# Mutating a minibinder against a DUF1844 domain-containing protein

The target is a DUF1844 domain-containing protein from the Bacteroidota/Chlorobiota group.

Target sequence: MDQIDMNKDNLSEEQQEQLLFMMLVQQHQQIAMMGMGKVENPNTGKVERELKSAKFAIDTLVMLQNYTAGNLPKKLDDYLTETLNNLRMNYADEADKDRGEAAEQKDEQE

Starting binder sequence: SILAVVKFLAEEYPSPQYKKRFEILEDIAADNPIDSDALEKKLEKVKEARKKGDKSAEAFQLQQLIKGIILALSQN

Folding the sequences together gives this model.
């Protein structure tokens, strides 16, 4: 039972780190999308908007991008960048809806 | 298999935000072949939500499936 293969790993260390990075990004993407009303909240069974929570999650991913700049493998850098591009676009649309309705009705001319 | 699920998702969700993610997961799944009936069942939940046209539920189920794939690969 003759073979102790000390090199037998199912995942390389690099692959483990890739999976951890992807989970971290996915969790914050989910928080952002829930706050923007794009993903239902399983605890309430409802879609509920809270743009402050979405912005915080997006800012967290921007921080992650800034702190990892120059050190990410290209595939992970592309993944994070495209995730942020999508989230920023959605956030701008949601924020514009709130400003357009409230500002025009509430006297923004001052 | 997990690889089969990832390949299916890559074809069904080709937008840039998903494409790169599934490319990474596909490479890892190819190196670490695993079968998971539980993930196949989660895929069916994504398909069911899509069929109903409930986009917020589809998004939730897709994210749960992706999370399940990541966890299954990382725990092996």
């Amino acid at each position: 039972m003759d073979q102790i293969d000390m090199n037998k790993d199912n995942l390389s260390e690099e692959q483990q780190e890739q999976l951890l990075f992807m989970m971290l990004v996915q969790q914050h993407q989910q928080i952002a999308m829930m706050g923007m009303g794009k993903v239902e909240n399983p605890n309430t069974g409802k879609v509920e908007r809270e743009l402050k929570s979405a912005k915080f999650a997006i800012d967290t991913l921007v921080m992650l991008q800034n702190y990892t700049a120059g050190n990410l493998p290209k595939k992970l850098d592309d993944y994070l960048t495209e995730t942020l591009n999508n989230l920023r676009m959605n956030y701008a649309d949601e924020a514009d809806k709130d400003r357009g309705e409230a500002a025009e009705q509430k006297d923004e001319q001052e | 298999s997990i690889l089969a699920v990832v390949k299916f998702l890559a074809e069904e969700y080709p937008s840039p935000q998903y494409k790169k993610r599934f490319e990474i997961l596909e490479d890892i799944a190819a190196d670490n072949p695993i079968d998971s009936d539980a993930l196949e069942k989660k895929l069916e939940k994504v398909k069911e939500a899509r069929k109903k046209g409930d986009k917020s539920a589809e998004a939730f189920q897709l994210q749960q499936l992706i999370k399940g794939i990541i966890l299954a690969l990382s725990q092996n």

All structures and effects here come from comparing computed predictions of the interface, and none is measured.

1. Q: What does Gln17→Glu + Phe60→Ala do to the starting binder? A: The predicted effect is positive. Glu17 keeps its predecessor's contact with target Asn86 and adds a hydrogen bond to it. Phe60 lies across target loop residues Val39, Glu40 and Pro42, whereas Ala60 meets only Glu40. The ring seems dispensable, though neither mutation can be credited alone. This mutant becomes the running best.

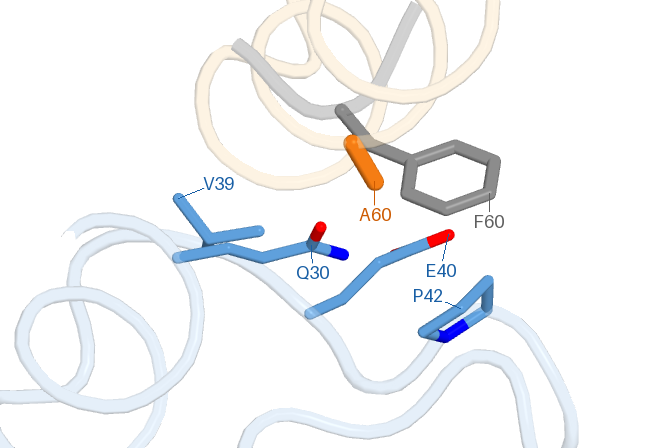
Phe60→Ala, with the old side chain gray, the new one orange, and target Gln30, Val39, Glu40 and Pro42 blue. In every panel, a dashed line is a polar contact in that particular model; some don't hold up in repeat predictions, and the text doesn't count them.

2. Q: How does Ile24→Glu + Leu73→Ile compare with the running best? A: Its predicted effect is strongly negative. Binder Ile24 normally rests against target Gln18, Met22 and Lys75, and binder Leu73 against target Leu19. The mutant cannot be placed reliably on the target, so its contacts are unknown. Burying a charge beside methionine is a plausible cost.

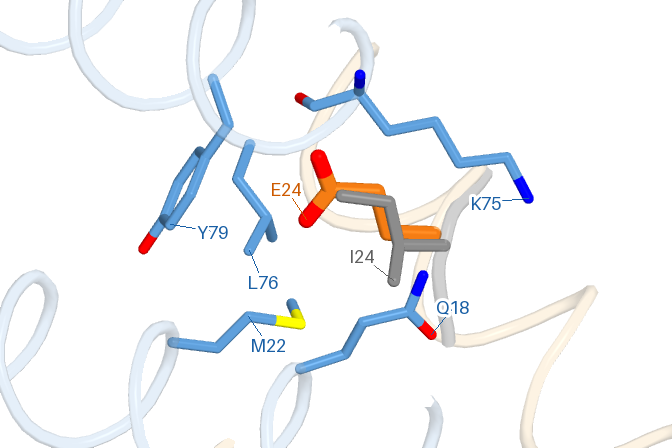
Ile24→Glu, laid onto the earlier pose, with target Gln18, Met22, Lys75 and Tyr79.

3. Q: What comes of Pro16→Asn + Ala60→Thr + Gln64→His? A: The predicted effect is neutral. Asn16, like the proline, only grazes target Glu82. Thr60 hydrogen-bonds to the backbone of target Glu40, while His64 makes no lasting contact. Binder Ser56 loses target Val39, so gains and losses along this loop may cancel. None of these mutations is kept.

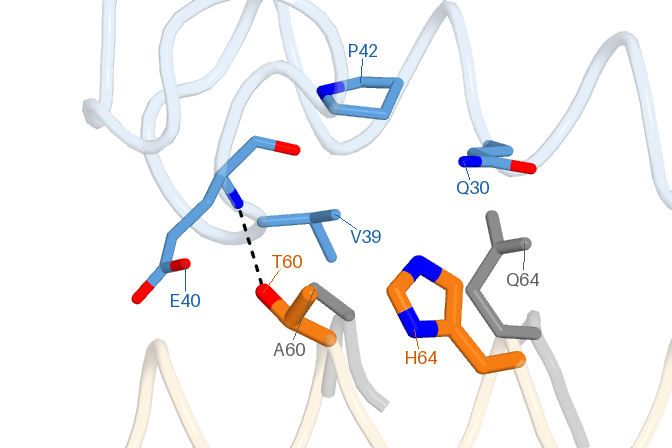
Ala60→Thr + Gln64→His beside target Gln30, Val39, Glu40 and Pro42.

4. Q: What happens with Lys55→Arg + Gln63→Ser? A: The pair has a positive predicted effect. Either side chain at 55 only brushes target Lys38. Gln63 hydrogen-bonds to target Gln26 and Gln29, and Ser63 to Gln26 and Gln30. Binder Lys67 now meets target Gln26 and Gln27 and hydrogen-bonds to Gln30, perhaps because the short serine leaves it room. Both mutations join the running best.

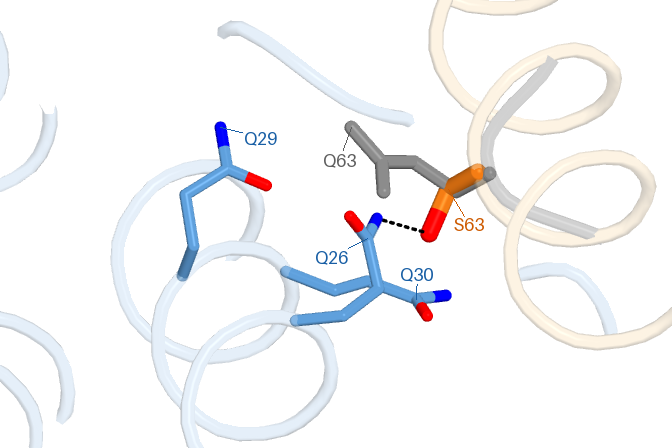
Gln63→Ser among target Gln26, Gln29 and Gln30.

5. Q: How does Glu17→Gln + Ala60→Phe + Ser63→Gln fare? A: The predicted effect is strongly negative. Gln17 still touches target Asn86, and Phe60 regains target Val39 and Pro42. However, position 63 loses its hydrogen bond to target Gln30, and binder Lys67 gives up its new glutamine contacts. This discarded mutant differs from the start only by Arg55, which therefore seems unable to explain the earlier gains alone.

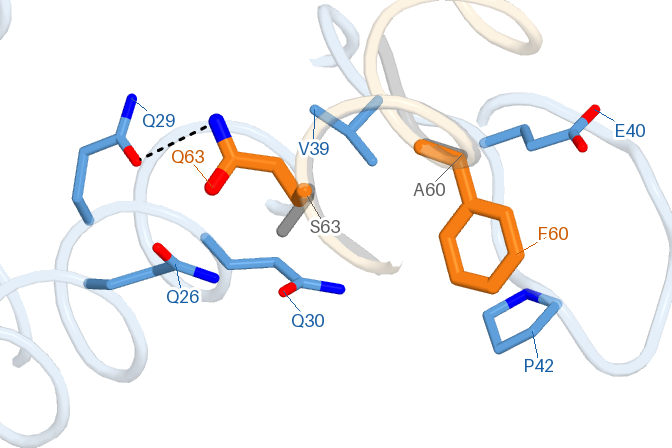
Ser63→Gln + Ala60→Phe with target Gln26, Gln29, Gln30, Val39, Glu40 and Pro42.

6. Q: What about Arg55→Met + Ile66→Asn? A: This mutant is predicted to be neutral. Met55 stays at the fringe near target Lys38, and Asn66 only skims target Gln26, which Ile66 leans on. Binder Glu17 and Lys20 pick up target Glu82, possibly offsetting the losses around Gln26. The running best is unchanged.

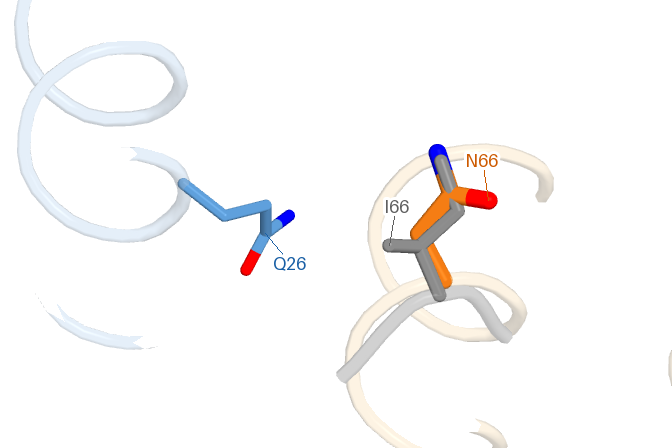
Ile66→Asn next to target Gln26.

7. Q: What is the effect of Ala60→Thr + Leu73→Glu? A: It is predicted to be negative. Thr60 again bonds to the backbone of target Glu40, but binder Ser56 and Ala59 lose their hold on that loop. Glu73 still meets target Leu19. Since Thr60 also appears in a neutral mutant, the charge against leucine is the likelier cost.

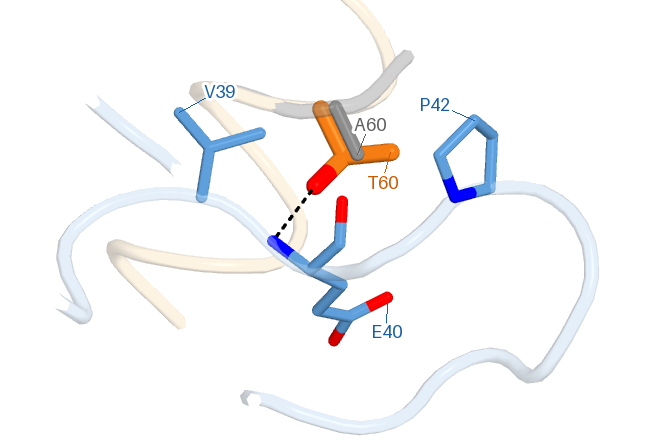
Ala60→Thr alongside target Val39, Glu40 and Pro42.

8. Q: How does the binder respond to Arg21→Ile + Leu73→Thr? A: The predicted effect is negative and large. Arg21 lies against target Met22 and Tyr79 and hydrogen-bonds to Gln26, while Leu73 covers target Leu19. No dependable arrangement emerges for the mutant, so contacts cannot explain the result. Both replacements branch close to the backbone, which may suit these helices poorly.

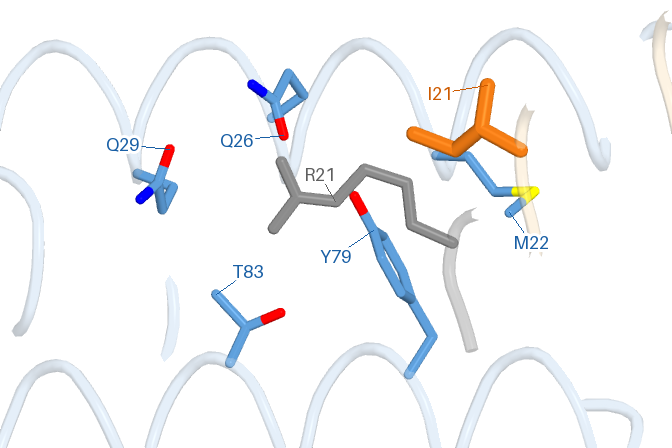
Arg21→Ile with target Met22, Gln26, Gln29 and Tyr79.

9. Q: What follows from Asp31→Gln + Ile66→Thr + Ile70→Tyr? A: Together they have a strongly negative predicted effect. Gln31 preserves the hydrogen bond to target Gln15, while Thr66 hardly reaches target Gln26. Ile70 nestles among target Leu19, Met22 and Met23, but Tyr70 trades Leu19 for Gln26, and binder Lys67 loses Met23. Tyrosine may fit this hydrophobic patch badly, though its contribution is not isolated.

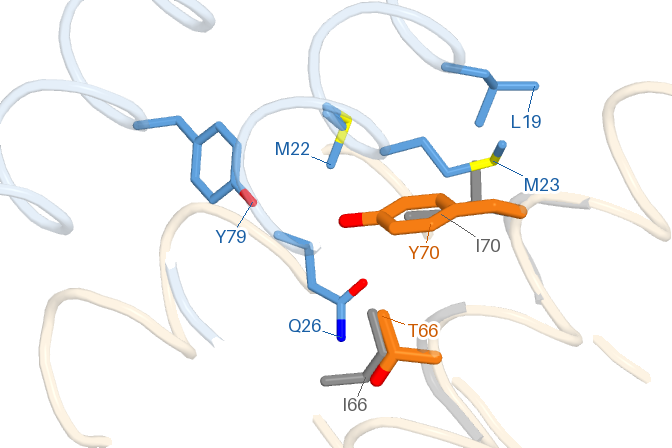
Ile70→Tyr + Ile66→Thr facing target Leu19, Met22, Met23 and Gln26.

10. Q: What does Ile24→Glu + Gln75→Leu do? A: A strongly negative effect is predicted. The mutant has no trustworthy placement on the target. Binder Gln75 has no stable contact to lose, whereas Ile24 sits against target Met22 and Lys75. Glu24 has now given this result with different partners, which points to the glutamate as the likely cause.

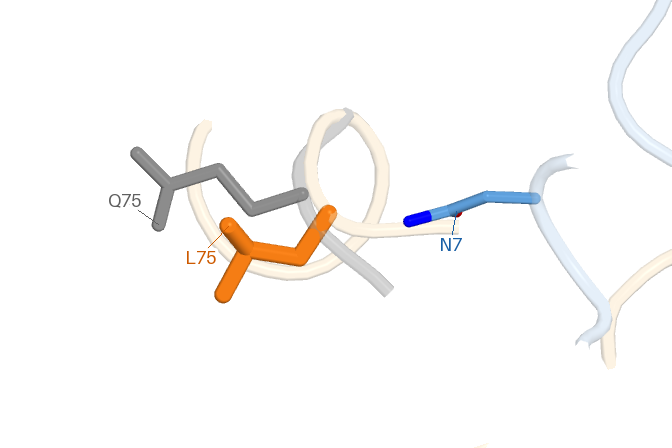
Gln75→Leu, laid onto the earlier pose, with target Asn7.

11. Q: How does Ile28→Tyr + Gln75→Leu turn out? A: The predicted effect is strongly negative. Tyr28 keeps isoleucine's contacts with target Gln15 and Leu19, reaches Leu11 and hydrogen-bonds to Gln18. Leu75 stays off the interface. Meanwhile, binder Arg21 loses target Met22, and binder Asp31 loses its bond to Gln15. The larger ring may gain its contacts by displacing others.

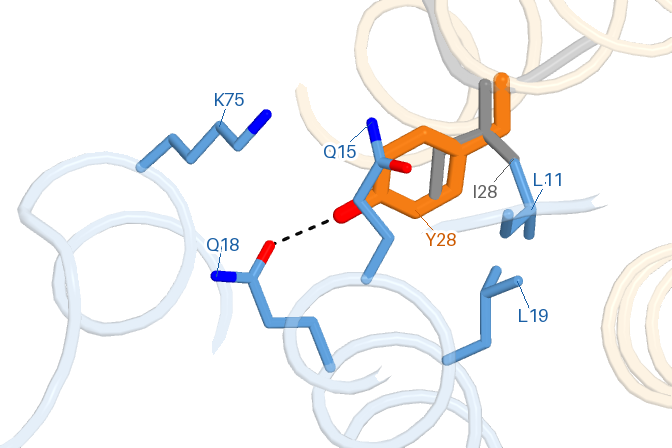
Ile28→Tyr near target Leu11, Gln15, Gln18 and Leu19.

12. Q: What results from Glu17→Gln + Arg21→Val? A: The prediction shows a negative effect. Position 17 shifts from target Asn86 to Thr83. Val21 retains target Met22 and Tyr79 but cannot supply arginine's hydrogen bond to Gln26. Valine may be too short to compensate through hydrophobic contact. The running best is still mutant 4.

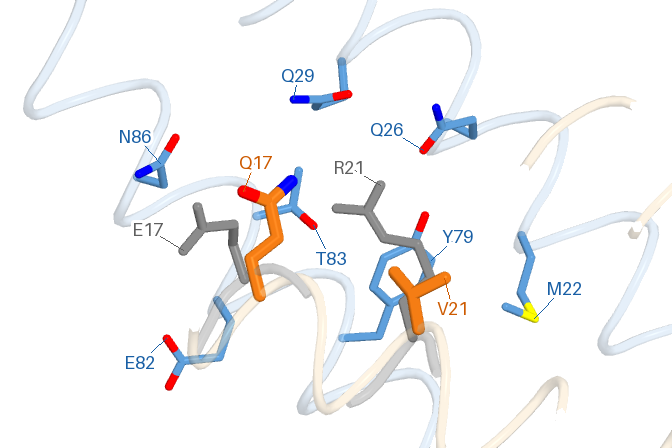
Arg21→Val + Glu17→Gln with target Met22, Gln26, Tyr79, Thr83 and Asn86.

13. Q: Where does Ile24→Thr + Asp31→Tyr lead? A: It leads to a large negative predicted effect. Thr24 holds target Met22 but loses Lys75, and Tyr31 touches target Gln15 without aspartate's hydrogen bond. Binder Lys20 also leaves target Tyr79. Reduced hydrophobic cover and the missing polar bond could both contribute.

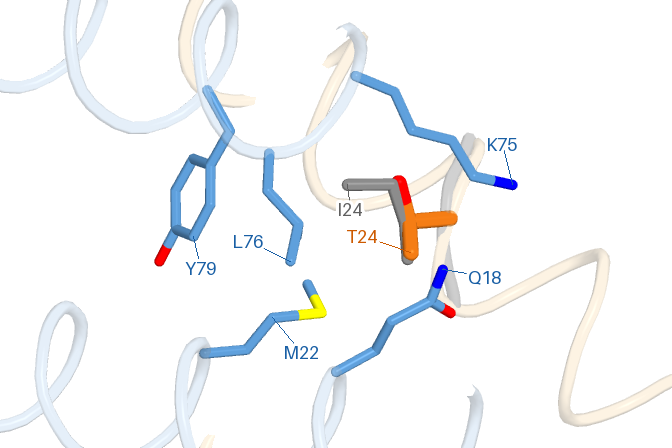
Ile24→Thr amid target Gln18, Met22, Lys75 and Tyr79.

14. Q: What happens with Gln64→Phe + Ile70→Leu? A: The predicted effect is strongly negative. Phe64 settles against target Pro42, which the glutamine only grazes. Leu70, like Tyr70 earlier, exchanges target Leu19 for Gln26, and binder Lys67 loses target Met23, Gln26 and Gln27. The repeated pattern suggests that isoleucine's shape matters at 70, beyond its hydrophobicity.

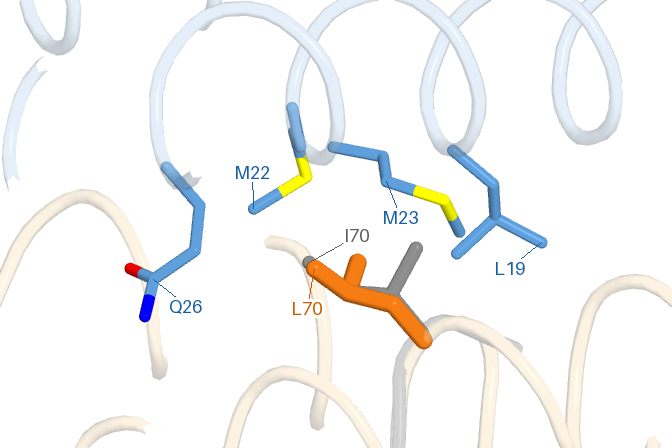
Ile70→Leu opposite target Leu19, Met22, Met23 and Gln26.

15. Q: What comes of Arg21→Leu + Ala29→Leu + Ser74→Leu? A: The predicted effect is positive. Leu21 keeps target Met22 and Tyr79 despite giving up the hydrogen bond to Gln26, and Leu29 makes no persistent target contact. Where Ser74 touches only target Leu19, Leu74 also reaches Gln16 and Leu20. Broader hydrophobic cover plausibly helps, although the credit cannot be divided. All three mutations enter the running best.

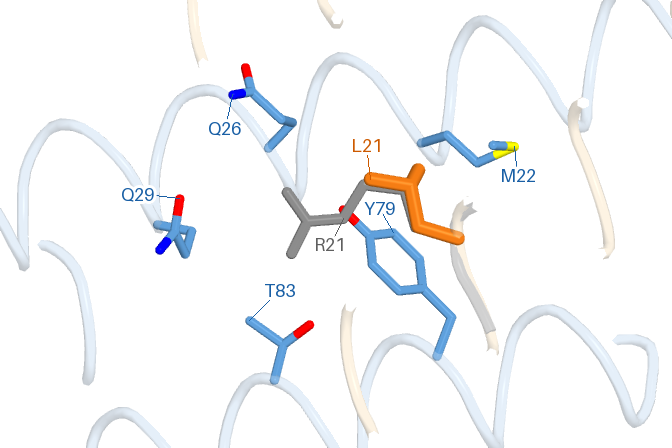
Arg21→Leu with target Met22, Gln26, Gln29 and Tyr79.

16. Q: How does Leu21→Val + Ile24→Gly fare? A: Its predicted effect is negative. Val21 retains target Tyr79 but loses Met22, while Gly24 scarcely reaches Met22 and loses target Lys75. Shrinking both side chains probably leaves the methionine poorly covered, and glycine may also loosen the helix.

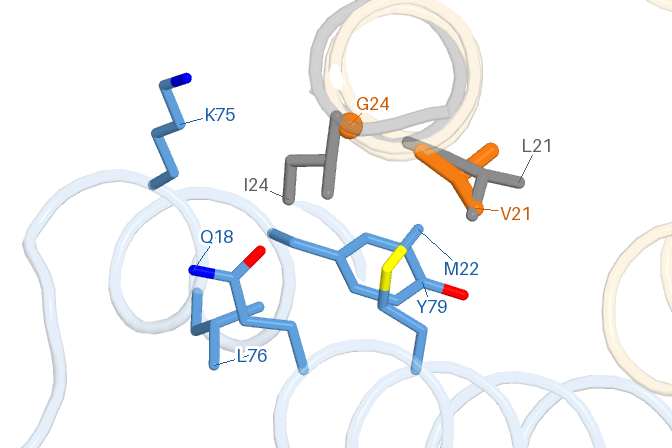
Ile24→Gly + Leu21→Val beside target Gln18, Met22, Lys75 and Tyr79.

17. Q: What about Glu17→Gln + Ser63→Asn? A: A neutral effect is predicted. Gln17 meets target Glu82, Thr83 and Asn86 just as glutamate does. Asn63 preserves serine's contacts with target Gln26 and Gln30 and adds a hydrogen bond to Gln26. These similar polar residues seem interchangeable here, and the running best stands.

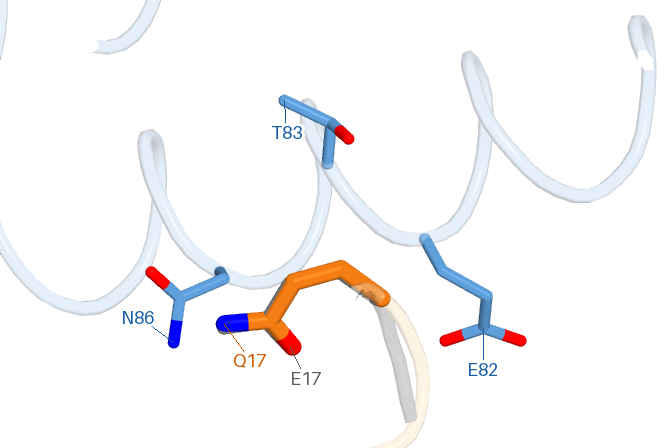
Glu17→Gln near target Glu82, Thr83 and Asn86.

18. Q: What does Glu17→Leu + Leu73→Phe do? A: The pair has a negative predicted effect. Leu17 exchanges target Glu82 for Tyr79 while staying beside the polar Thr83 and Asn86. Phe73 keeps target Leu19 and adds Leu11, but binder Leu74 loses target Gln16. The ring may crowd its neighbour, or leucine may suit the polar surroundings of 17 poorly.

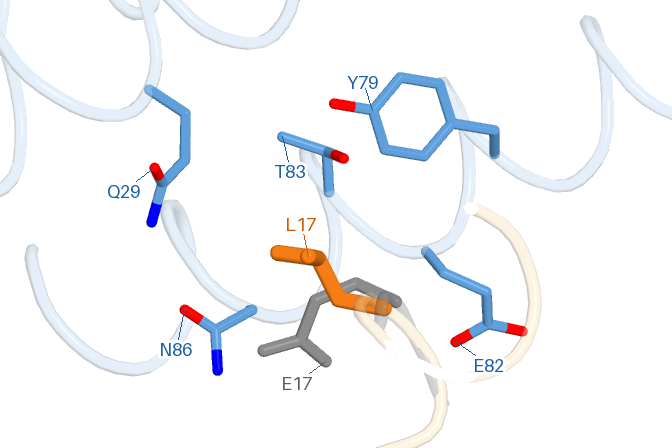
Glu17→Leu with target Tyr79, Glu82, Thr83 and Asn86.

The overall best is mutant 15, which carries Gln17→Glu + Arg21→Leu + Ala29→Leu + Lys55→Arg + Phe60→Ala + Gln63→Ser + Ser74→Leu. Relative to the start, the predicted effect is strongly positive, and the interface is modelled with confidence.

Final binder sequence: SILAVVKFLAEEYPSPEYKKLFEILEDILADNPIDSDALEKKLEKVKEARKKGDRSAEAAQLSQLIKGIILALLQN

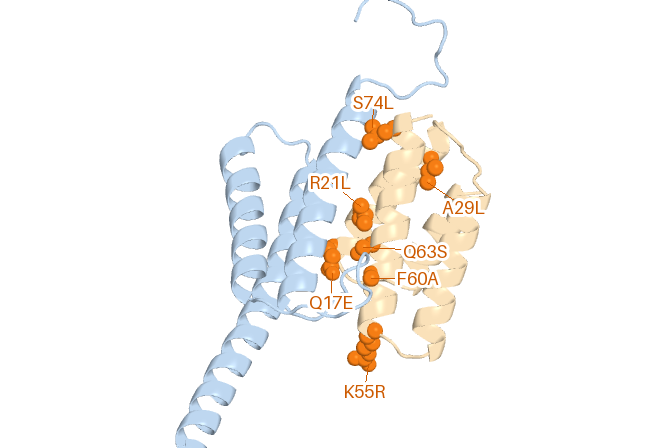
The final complex, with the target pale blue, the binder pale orange, and side chains that differ from the start as orange spheres.

The predictions favor a binder whose second and fourth helices cover target Leu19, Met22, Met23 and Tyr79 with closely fitting aliphatic side chains. Binder Leu21, Ile24, Leu25, Ile28, Ile70, Leu71 and Leu73 supply this surface, and Leu74 extends it to target Leu20.

Around that core, they favor polar residues: glutamate or glutamine at binder position 17, serine or asparagine at 63 facing target Gln26 and Gln30, and Asp31 bonded to target Gln15. Binder Lys20 and Asp27, never varied, form salt bridges with target Asp78 and Lys75, respectively. A small residue suffices at 60, and 55 appears tolerant.

Because the mutations come in groups, lessons about single positions remain inferences. The predictions argue against glutamate at 24 or 73, valine or isoleucine at 21, smaller residues at 24, aromatic rings at 28, 70 or 73, and even leucine at 70. Added contacts offer little when the existing hydrophobic fit is disturbed.